A proline in a loop of the DNA-binding protein H-NS, from Alphaproteobacteria, offers its ring to the antibody Fv discussed here. Every structure and verdict on binding is a prediction of the interface, untested by experiment.

The target, possibly one domain of the protein: MNLDKMNKAELLELQKKVGAAVKNYDDRIRAEAQNKLEAMAKEMGFSLADFTGGKKGKATSAAPKYVHPENPGKTWSGRGRQPQWFKDAIDSGKKPEDLAI

The starting Fv: VH: QVQLQESGPGLVKPSETLSLTCTVSGGSVSSHFWSWIRQPPGKGLEWIGYIYNDRRKNYNPSLKSRVTISVDTAKNQFSLNLNSVTAADTAVYYCARLAYIANLLGVWSIVLDVWGQGTPVTVSS VL: DIVMTQSPLSLPVTPGEPASMSCRSSQSLEDDDGNDKLDWYLQKPGQSPQLLIYLASSRFSGVSDRFSGSGSGTNFTLKISRVEAEDVGVYYCMQPLEIPITFGPGTKVDIK

The predicted pose of the binder on its target:
Amino acid sequence: MNLDKMNKAELLELQKKVGAAVKNYDDRIRAEAQNKLEAMAKEMGFSLADFTGGKKGKATSAAPKYVHPENPGKTWSGRGRQPQWFKDAIDSGKKPEDLAI
Amino acid sequence: QVQLQESGPGLVKPSETLSLTCTVSGGSVSSHFWSWIRQPPGKGLEWIGYIYNDRRKNYNPSLKSRVTISVDTAKNQFSLNLNSVTAADTAVYYCARLAYIANLLGVWSIVLDVWGQGTPVTVSS
Amino acid sequence: DIVMTQSPLSLPVTPGEPASMSCRSSQSLEDDDGNDKLDWYLQKPGQSPQLLIYLASSRFSGVSDRFSGSGSGTNFTLKISRVEAEDVGVYYCMQPLEIPITFGPGTKVDIK
């Protein structure tokens, strides 16, 4: 494949296809790893929750897109329900760009 | 591989301003949050503050009136200014990267994943 | 401010044996999603701190599986299954949940 001979439209379409393929690959590998770890724990008489102290997080596979103005440990991926801190910031006159990372 | 190196004077007179610079190698100063942390001799760690893209700054309230953290994108550096120093400001000063990383369950958290070597600063006449 | 405390402050250890240390916070470190924002750092003699554990129990890349973190809410434990000479140093817990970011006073681990 010779990228230098492709026009910009062809390059953009290729970038889109490669991006989708990478995302699907990462998601599949993560799921396989979790299944193997859960199976190993179950064989030994545990669940993965037993190793996290019995707490479960609301895991998302999406990286943080926004961060709380003051609390760096609070983030939002931009997917799902907006956190109250995000709504409050927007209502106070901030733009999403001001909270983005 | 990202590396951080502190630089600045090791001796500062009381009432003067302590100025330190952290040089970022192997990455962009614009891509992360960056933090300063200090450690007085024989004591624990104290967070000073952090900065993201020179527009998001949070400082430890105990130091906020004297502290400024800033970014120089052209030099790929971020810096610390601490005004009106006293002997209590004698410490080793670290710069560090604040990065968001995920665990195996896909939960994201912010961590101090890369630290500079630290630079000792003494405040004395 | 979230006050972090650690016990013991000094922990003499014998190589090959297990070690355990505690961290307590003045308020819950659990975020809105139920995740405990508690990290552990090791500062070896003459070195900068290095990350060991984040999210209370997740090992950072390259960290030996001899280290394990546990706990929730306000009470957390770091364990070393078999102490080695390179484990000597000061272990700090830290919370990044809210500003100011705060560290515990440290547990100093030394060989007996």

Numbering is sequential along each chain, not by an antibody scheme. Fv residues are marked heavy or light, and all others are the target's. That proline, Pro72, lies against heavy Tyr50 and heavy Ile110. Heavy CDR-H2 also reaches the target's C-terminal end, and CDR-H3 covers Ala62 to Pro64.

## Mutant 1

We begin with heavy p.Arg56Ile + heavy p.Leu105Val + light p.Ser57His. The arginine hydrogen-bonds to the backbone from Asp98 to Ala100 and packs on Leu99, the leucine only grazes the target, and the serine has no steady contact.

In this model, the trio appears to leave binding about the same. The pose shifts: heavy Val105 lies along Asp50 to Gly53 and light His57 bonds to Asp50, but heavy Ile56 merely brushes its neighbours. Gains and losses probably cancel, and the starting design remains the current lead.

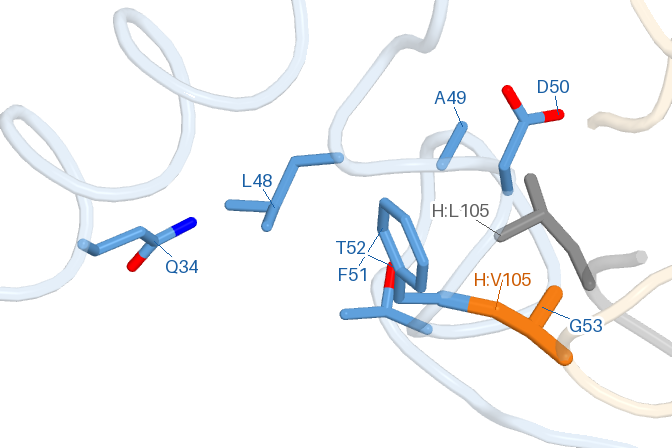
Heavy p.Leu105Val near Asp50 to Gly53, with the old side chain gray, the new one orange and target residues blue. Here and below, any dashes link polar atoms that lie close in one sampled model; a bond that most other predictions lack is treated as absent in the text.

## Mutant 2

Next is heavy p.Tyr50Phe + heavy p.Tyr100Gln + light p.Asn35Tyr. Heavy Tyr50 rests on Pro72, while heavy Tyr100 bonds to that proline's backbone and packs against Pro64, Thr75 and Ile101. The asparagine has no steady partner.

The computed result is a loss in affinity, and the mutant is dropped. It has no reliable pose to inspect, though glutamine would plausibly struggle to replace so well-used a ring.

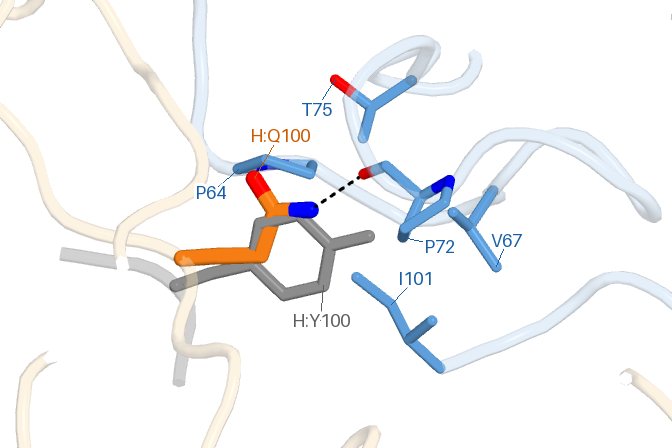
Heavy p.Tyr100Gln with Pro64, Pro72, Thr75 and Ile101.

## Mutant 3

Light p.Ile101Trp changes a CDR-L3 residue with no steady target contact.

It would seem that this leaves predicted affinity higher, and the mutant becomes the current lead. The tryptophan packs on Pro72. Aromatic faces pair well with proline rings, and the indole probably spans a gap that isoleucine does not.

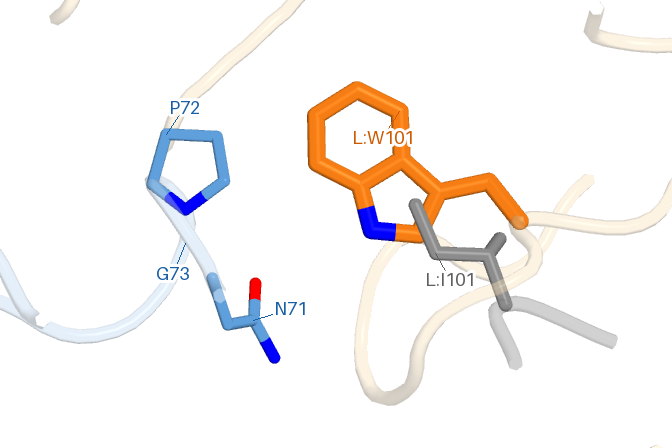
Light p.Ile101Trp beside Asn71, Pro72 and Gly73.

## Mutant 4

In heavy p.His32Tyr + heavy p.Trp108Tyr + light p.Trp101Gly, the histidine has no steady contact. Heavy Trp108 covers Ala62 to Pro64 and bonds to the Ala62 backbone, and light Trp101 sits on Pro72.

The modelled Fv binds worse, so none of these is kept. Heavy Tyr108 retains the packing without the bond, the other two positions make no steady contact, and the pose moves, costing light Lys37 its bond to Gly73. Undoing the favourable tryptophan at Pro72 probably contributes.

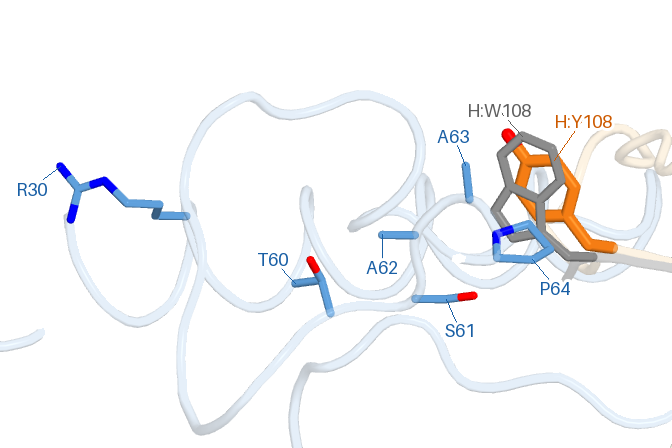
Heavy p.Trp108Tyr alongside Ala62, Ala63 and Pro64.

## Mutant 5

Heavy p.Tyr50Phe, now alone, removes the hydroxyl from a ring lying on Pro72.

The prediction is a loss in affinity, and the tyrosine stays. Phenylalanine still packs on Pro72 and adds Glu70, while heavy Tyr52 loses Ile101. The hydroxyl has no steady target bond in the current lead, so the contacts explain little; it may help position CDR-H2.

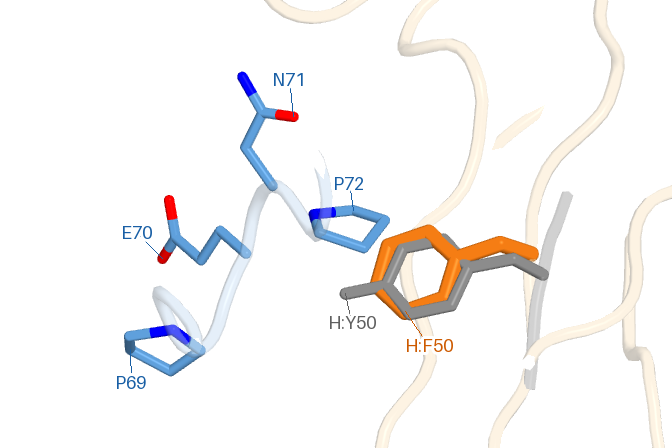
Heavy p.Tyr50Phe next to Glu70 and Pro72.

## Mutant 6

Here we have heavy p.Tyr52Phe + heavy p.Leu104Trp + light p.Pro96Gly. The tyrosine packs on Ile101, the leucine skims Arg30, Ala33 and Gln34, and the proline brushes Asn71 and Gly73.

Predicted affinity seems to stay roughly where it was, as does the current lead. Heavy Phe52 holds on to Ile101, suggesting that the ring suffices there. Heavy Trp104 reaches Leu37 and Leu48 with no evident net benefit, and light Gly96 has no steady contact.

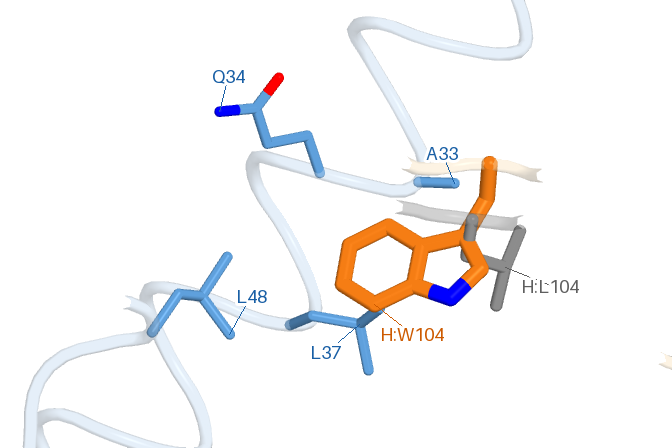
Heavy p.Leu104Trp with Ala33, Gln34, Leu37 and Leu48.

## Mutant 7

This one is heavy p.Phe33Tyr + heavy p.Ala102Pro + light p.Ile99Pro. In the current lead the phenylalanine meets Val67, Pro72 and Ile101, the alanine grazes Arg30, and the isoleucine rests on Asn71.

In the model, binding appears worse, and the set is discarded. Light Pro99 keeps Asn71, but heavy Tyr33 retains only Pro72, and CDR-H2 loses its hold on Leu99 and Ile101. New polar contacts to Glu70 and Lys74 do not compensate. A hydroxyl may sit poorly in this nonpolar patch, although either proline could share the blame.

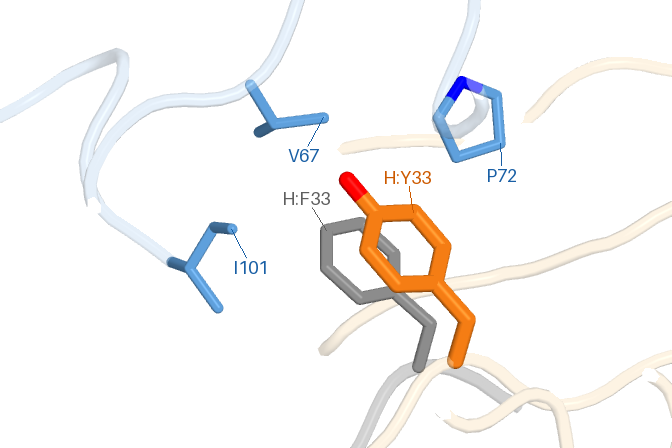
Heavy p.Phe33Tyr among Val67, Pro72 and Ile101.

## Mutant 8

Heavy p.Tyr100Leu + light p.Asp33Glu + light p.Leu97Asn replaces the tyrosine spanning Pro64, Pro72, Thr75 and Ile101, an aspartate without steady contacts, and a leucine whose backbone bonds to Asn71.

The computed loss in affinity is large, and the current lead stands. No dependable pose emerges. Leucine offers neither a flat ring nor a side-chain hydrogen bond, which may matter, but its effect is not isolated.

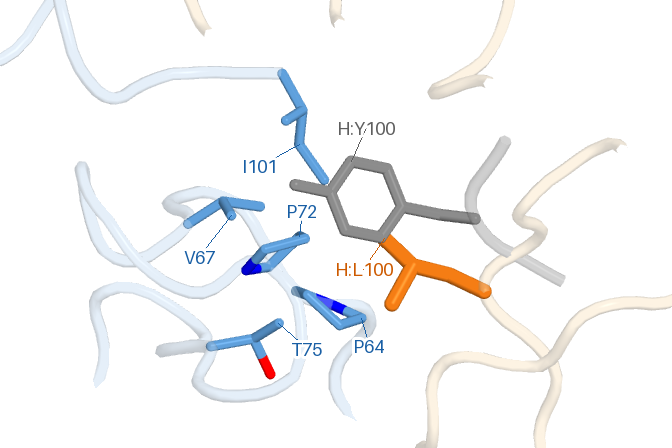
Heavy p.Tyr100Leu with Pro64, Pro72, Thr75 and Ile101.

## Mutant 9

The mutations are heavy p.Arg55Lys + heavy p.Arg56Phe + heavy p.Leu104His. The first arginine has no steady contact, the second bonds to the Leu99 and Ala100 backbone and packs on Leu99, and the leucine skims the region around Gln34.

Predicted affinity comes out higher, and all three enter the current lead. Heavy Phe56 packs against Val67, Pro69, Leu99 and Ile101, while heavy Lys55 bonds to the backbone of Glu97 and Ala100. Heavy Tyr50 gains a bond to the Glu70 backbone, and heavy His104 hardly engages. Probably the ring covers a hydrophobic patch while the lysine takes over the polar work, though the credit cannot be divided.

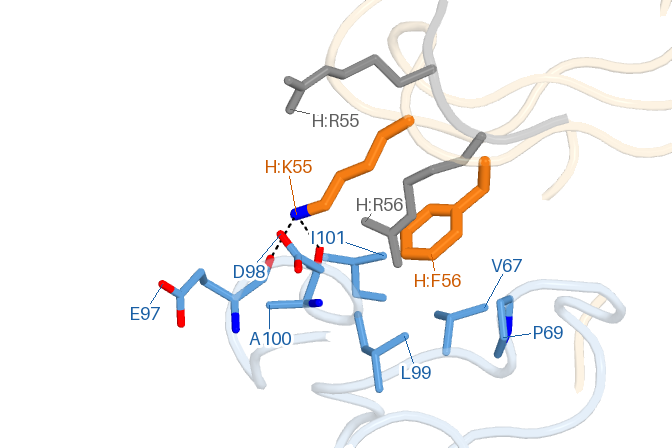
Heavy p.Arg56Phe + heavy p.Arg55Lys near Val67, Pro69 and Glu97 to Ile101, with the old binder laid onto the new pose.

## Mutant 10

In heavy p.Asn53Gly + heavy p.Asp54Ser + heavy p.Ile110Leu, only the isoleucine has a steady contact, with Pro72.

The modelled Fv appears to bind better, and this becomes the current lead. Heavy Leu110 still packs on Pro72, and the other two remain without steady contacts. The pose shifts and sheds a few interactions, including the bond from heavy Tyr50 to Glu70. The contacts do not explain the gain; a more relaxed CDR-H2 turn is one possibility.

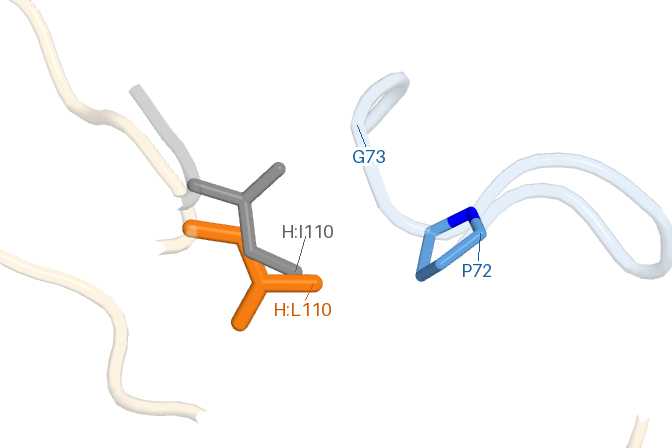
Heavy p.Ile110Leu beside Pro72 and Gly73.

## Mutant 11

Heavy p.Tyr50Asn + heavy p.Tyr52His + heavy p.Phe56Trp alters the CDR-H2 rings that lie, respectively, on Pro72, on Ile101, and across Val67, Pro69 and Leu99.

A large loss in affinity is predicted, and the mutant is set aside. In a shifted pose, heavy Trp56 broadens the packing and bonds to the His68 backbone, but heavy Asn50 only grazes Pro72 and heavy His52 has no steady partner. Losing both tyrosine contacts probably outweighs whatever the indole adds.

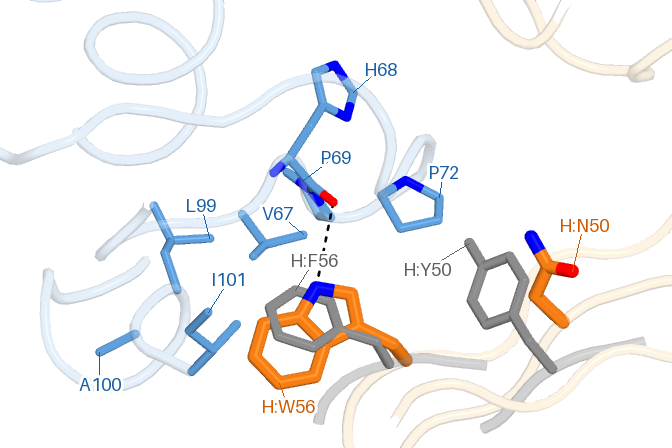
Heavy p.Phe56Trp + heavy p.Tyr50Asn with Val67, His68, Pro69, Pro72 and Leu99.

## Mutant 12

With heavy p.Tyr50Ser + heavy p.Leu110Glu + light p.Lys37Thr, we change two residues packing on Pro72 and the lysine bonded to the Gly73 backbone.

Computed affinity ends up far lower, with no trustworthy pose, so the current lead is retained. Serine and glutamate would make a poor cover for a proline ring, and threonine is probably too short to reach Gly73.

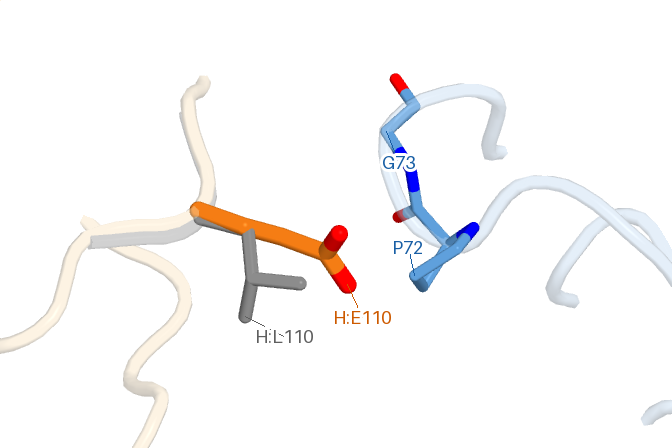
Heavy p.Leu110Glu near Pro72 and Gly73, with the mutant laid onto the earlier design's pose.

## Mutant 13

Next comes heavy p.Phe33Val + heavy p.Tyr100Asn + heavy p.Gly106Asn. The phenylalanine touches Val67 and Pro72, the tyrosine packs on Pro64, Thr75 and Ile101 while bonding to Pro72, and the glycine brushes Ser61.

In this model, binding appears far worse, and nothing is carried forward. The pose is too uncertain to read, but shrinking two central rings would presumably hollow out the interface.

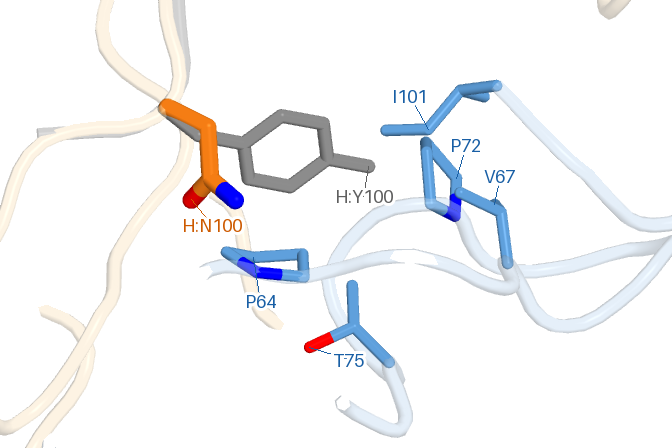
Heavy p.Tyr100Asn with Pro64, Pro72, Thr75 and Ile101, the mutant laid onto the earlier design's pose.

## Mutant 14

Heavy p.Tyr50Arg + heavy p.Tyr100Phe + heavy p.Trp108Phe changes the ring resting on Pro72, the tyrosine bonded to its backbone, and the tryptophan that covers Ala62 to Pro64 and bonds to Ser61 and Ala62.

The prediction is a large loss in affinity, leaving the current lead in place. No convincing pose is found. Both phenylalanines lack their predecessors' hydrogen-bond donors, though a charged arginine against Pro72 could be damaging enough alone.

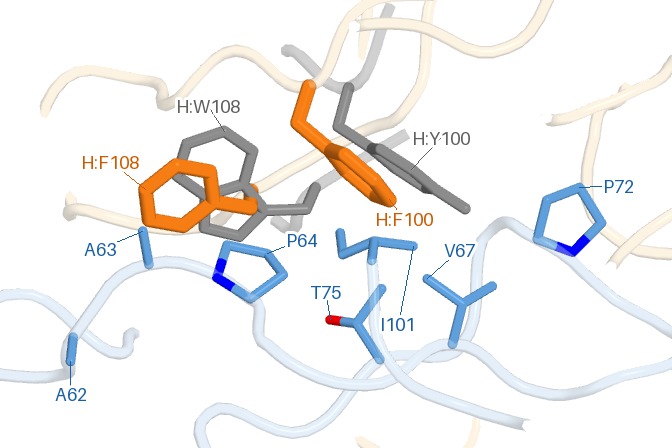
Heavy p.Tyr100Phe + heavy p.Trp108Phe near Ala62 to Pro64, Pro72 and Thr75.

## Mutant 15

In heavy p.Phe33Tyr + heavy p.Phe56Leu + heavy p.Tyr100Arg, the two phenylalanines share Val67, the first also touching Pro72 and the second Pro69 and Leu99. The tyrosine bridges Pro64, Pro72, Thr75 and Ile101.

Predicted affinity would seem to be much lower, and the mutant is dropped. Again the pose is unreliable. Arginine would bring charge into a largely nonpolar spot, and the other mutations may disturb the packing around Val67.

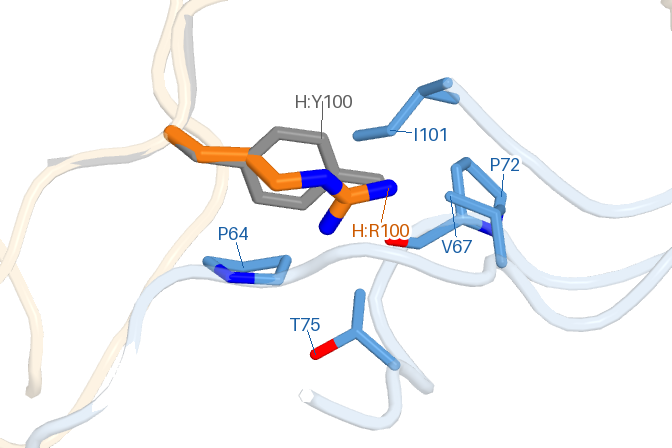
Heavy p.Tyr100Arg with Pro64, Pro72, Thr75 and Ile101, the mutant laid onto the earlier design's pose.

## What the target wants

The best design is mutant 10, which includes the mutations of mutants 3 and 9. It has a confidently modelled interface and is predicted to bind far better than the start.

Its sequence: VH: QVQLQESGPGLVKPSETLSLTCTVSGGSVSSHFWSWIRQPPGKGLEWIGYIYGSKFKNYNPSLKSRVTISVDTAKNQFSLNLNSVTAADTAVYYCARLAYIANHLGVWSLVLDVWGQGTPVTVSS VL: DIVMTQSPLSLPVTPGEPASMSCRSSQSLEDDDGNDKLDWYLQKPGQSPQLLIYLASSRFSGVSDRFSGSGSGTNFTLKISRVEAEDVGVYYCMQPLEIPWTFGPGTKVDIK

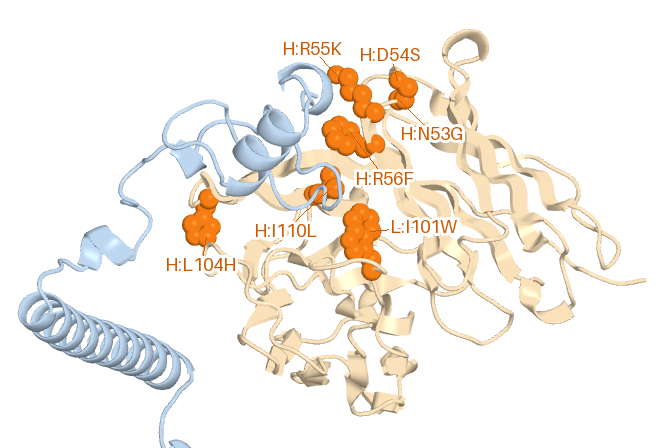
The whole final complex, target pale blue and binder pale orange, with side chains that differ from the start as orange spheres.

The predictions favour an aromatic and aliphatic cage around Pro72, built from heavy Phe33, heavy Tyr50, heavy Leu110 and light Trp101. Single mutations support tryptophan at light 101 and tyrosine over phenylalanine at heavy 50. The neighbouring patch of Val67, Pro69, Leu99 and Ile101 seems to suit rings too, here heavy Phe56 and heavy Tyr52.

The favoured hydrogen bonds go to the target's backbone: heavy Tyr100 to Pro72, heavy Trp108 to Ser61 and Ala62, heavy Lys55 to Glu97 and Ala100, light Lys37 to Gly73, and the main chain of light Leu97 to Asn71. Heavy Tyr100 and heavy Trp108 also pack on Pro64, so both positions appear to want a ring with a donor.

The models argue against small or charged side chains around Pro72, and against replacing heavy Tyr50 or heavy Tyr100. Every mutant altering either fares worse, although heavy Tyr100 is never changed alone. Extra contacts outside this site, around Leu37 or Asp50, come with no predicted net gain.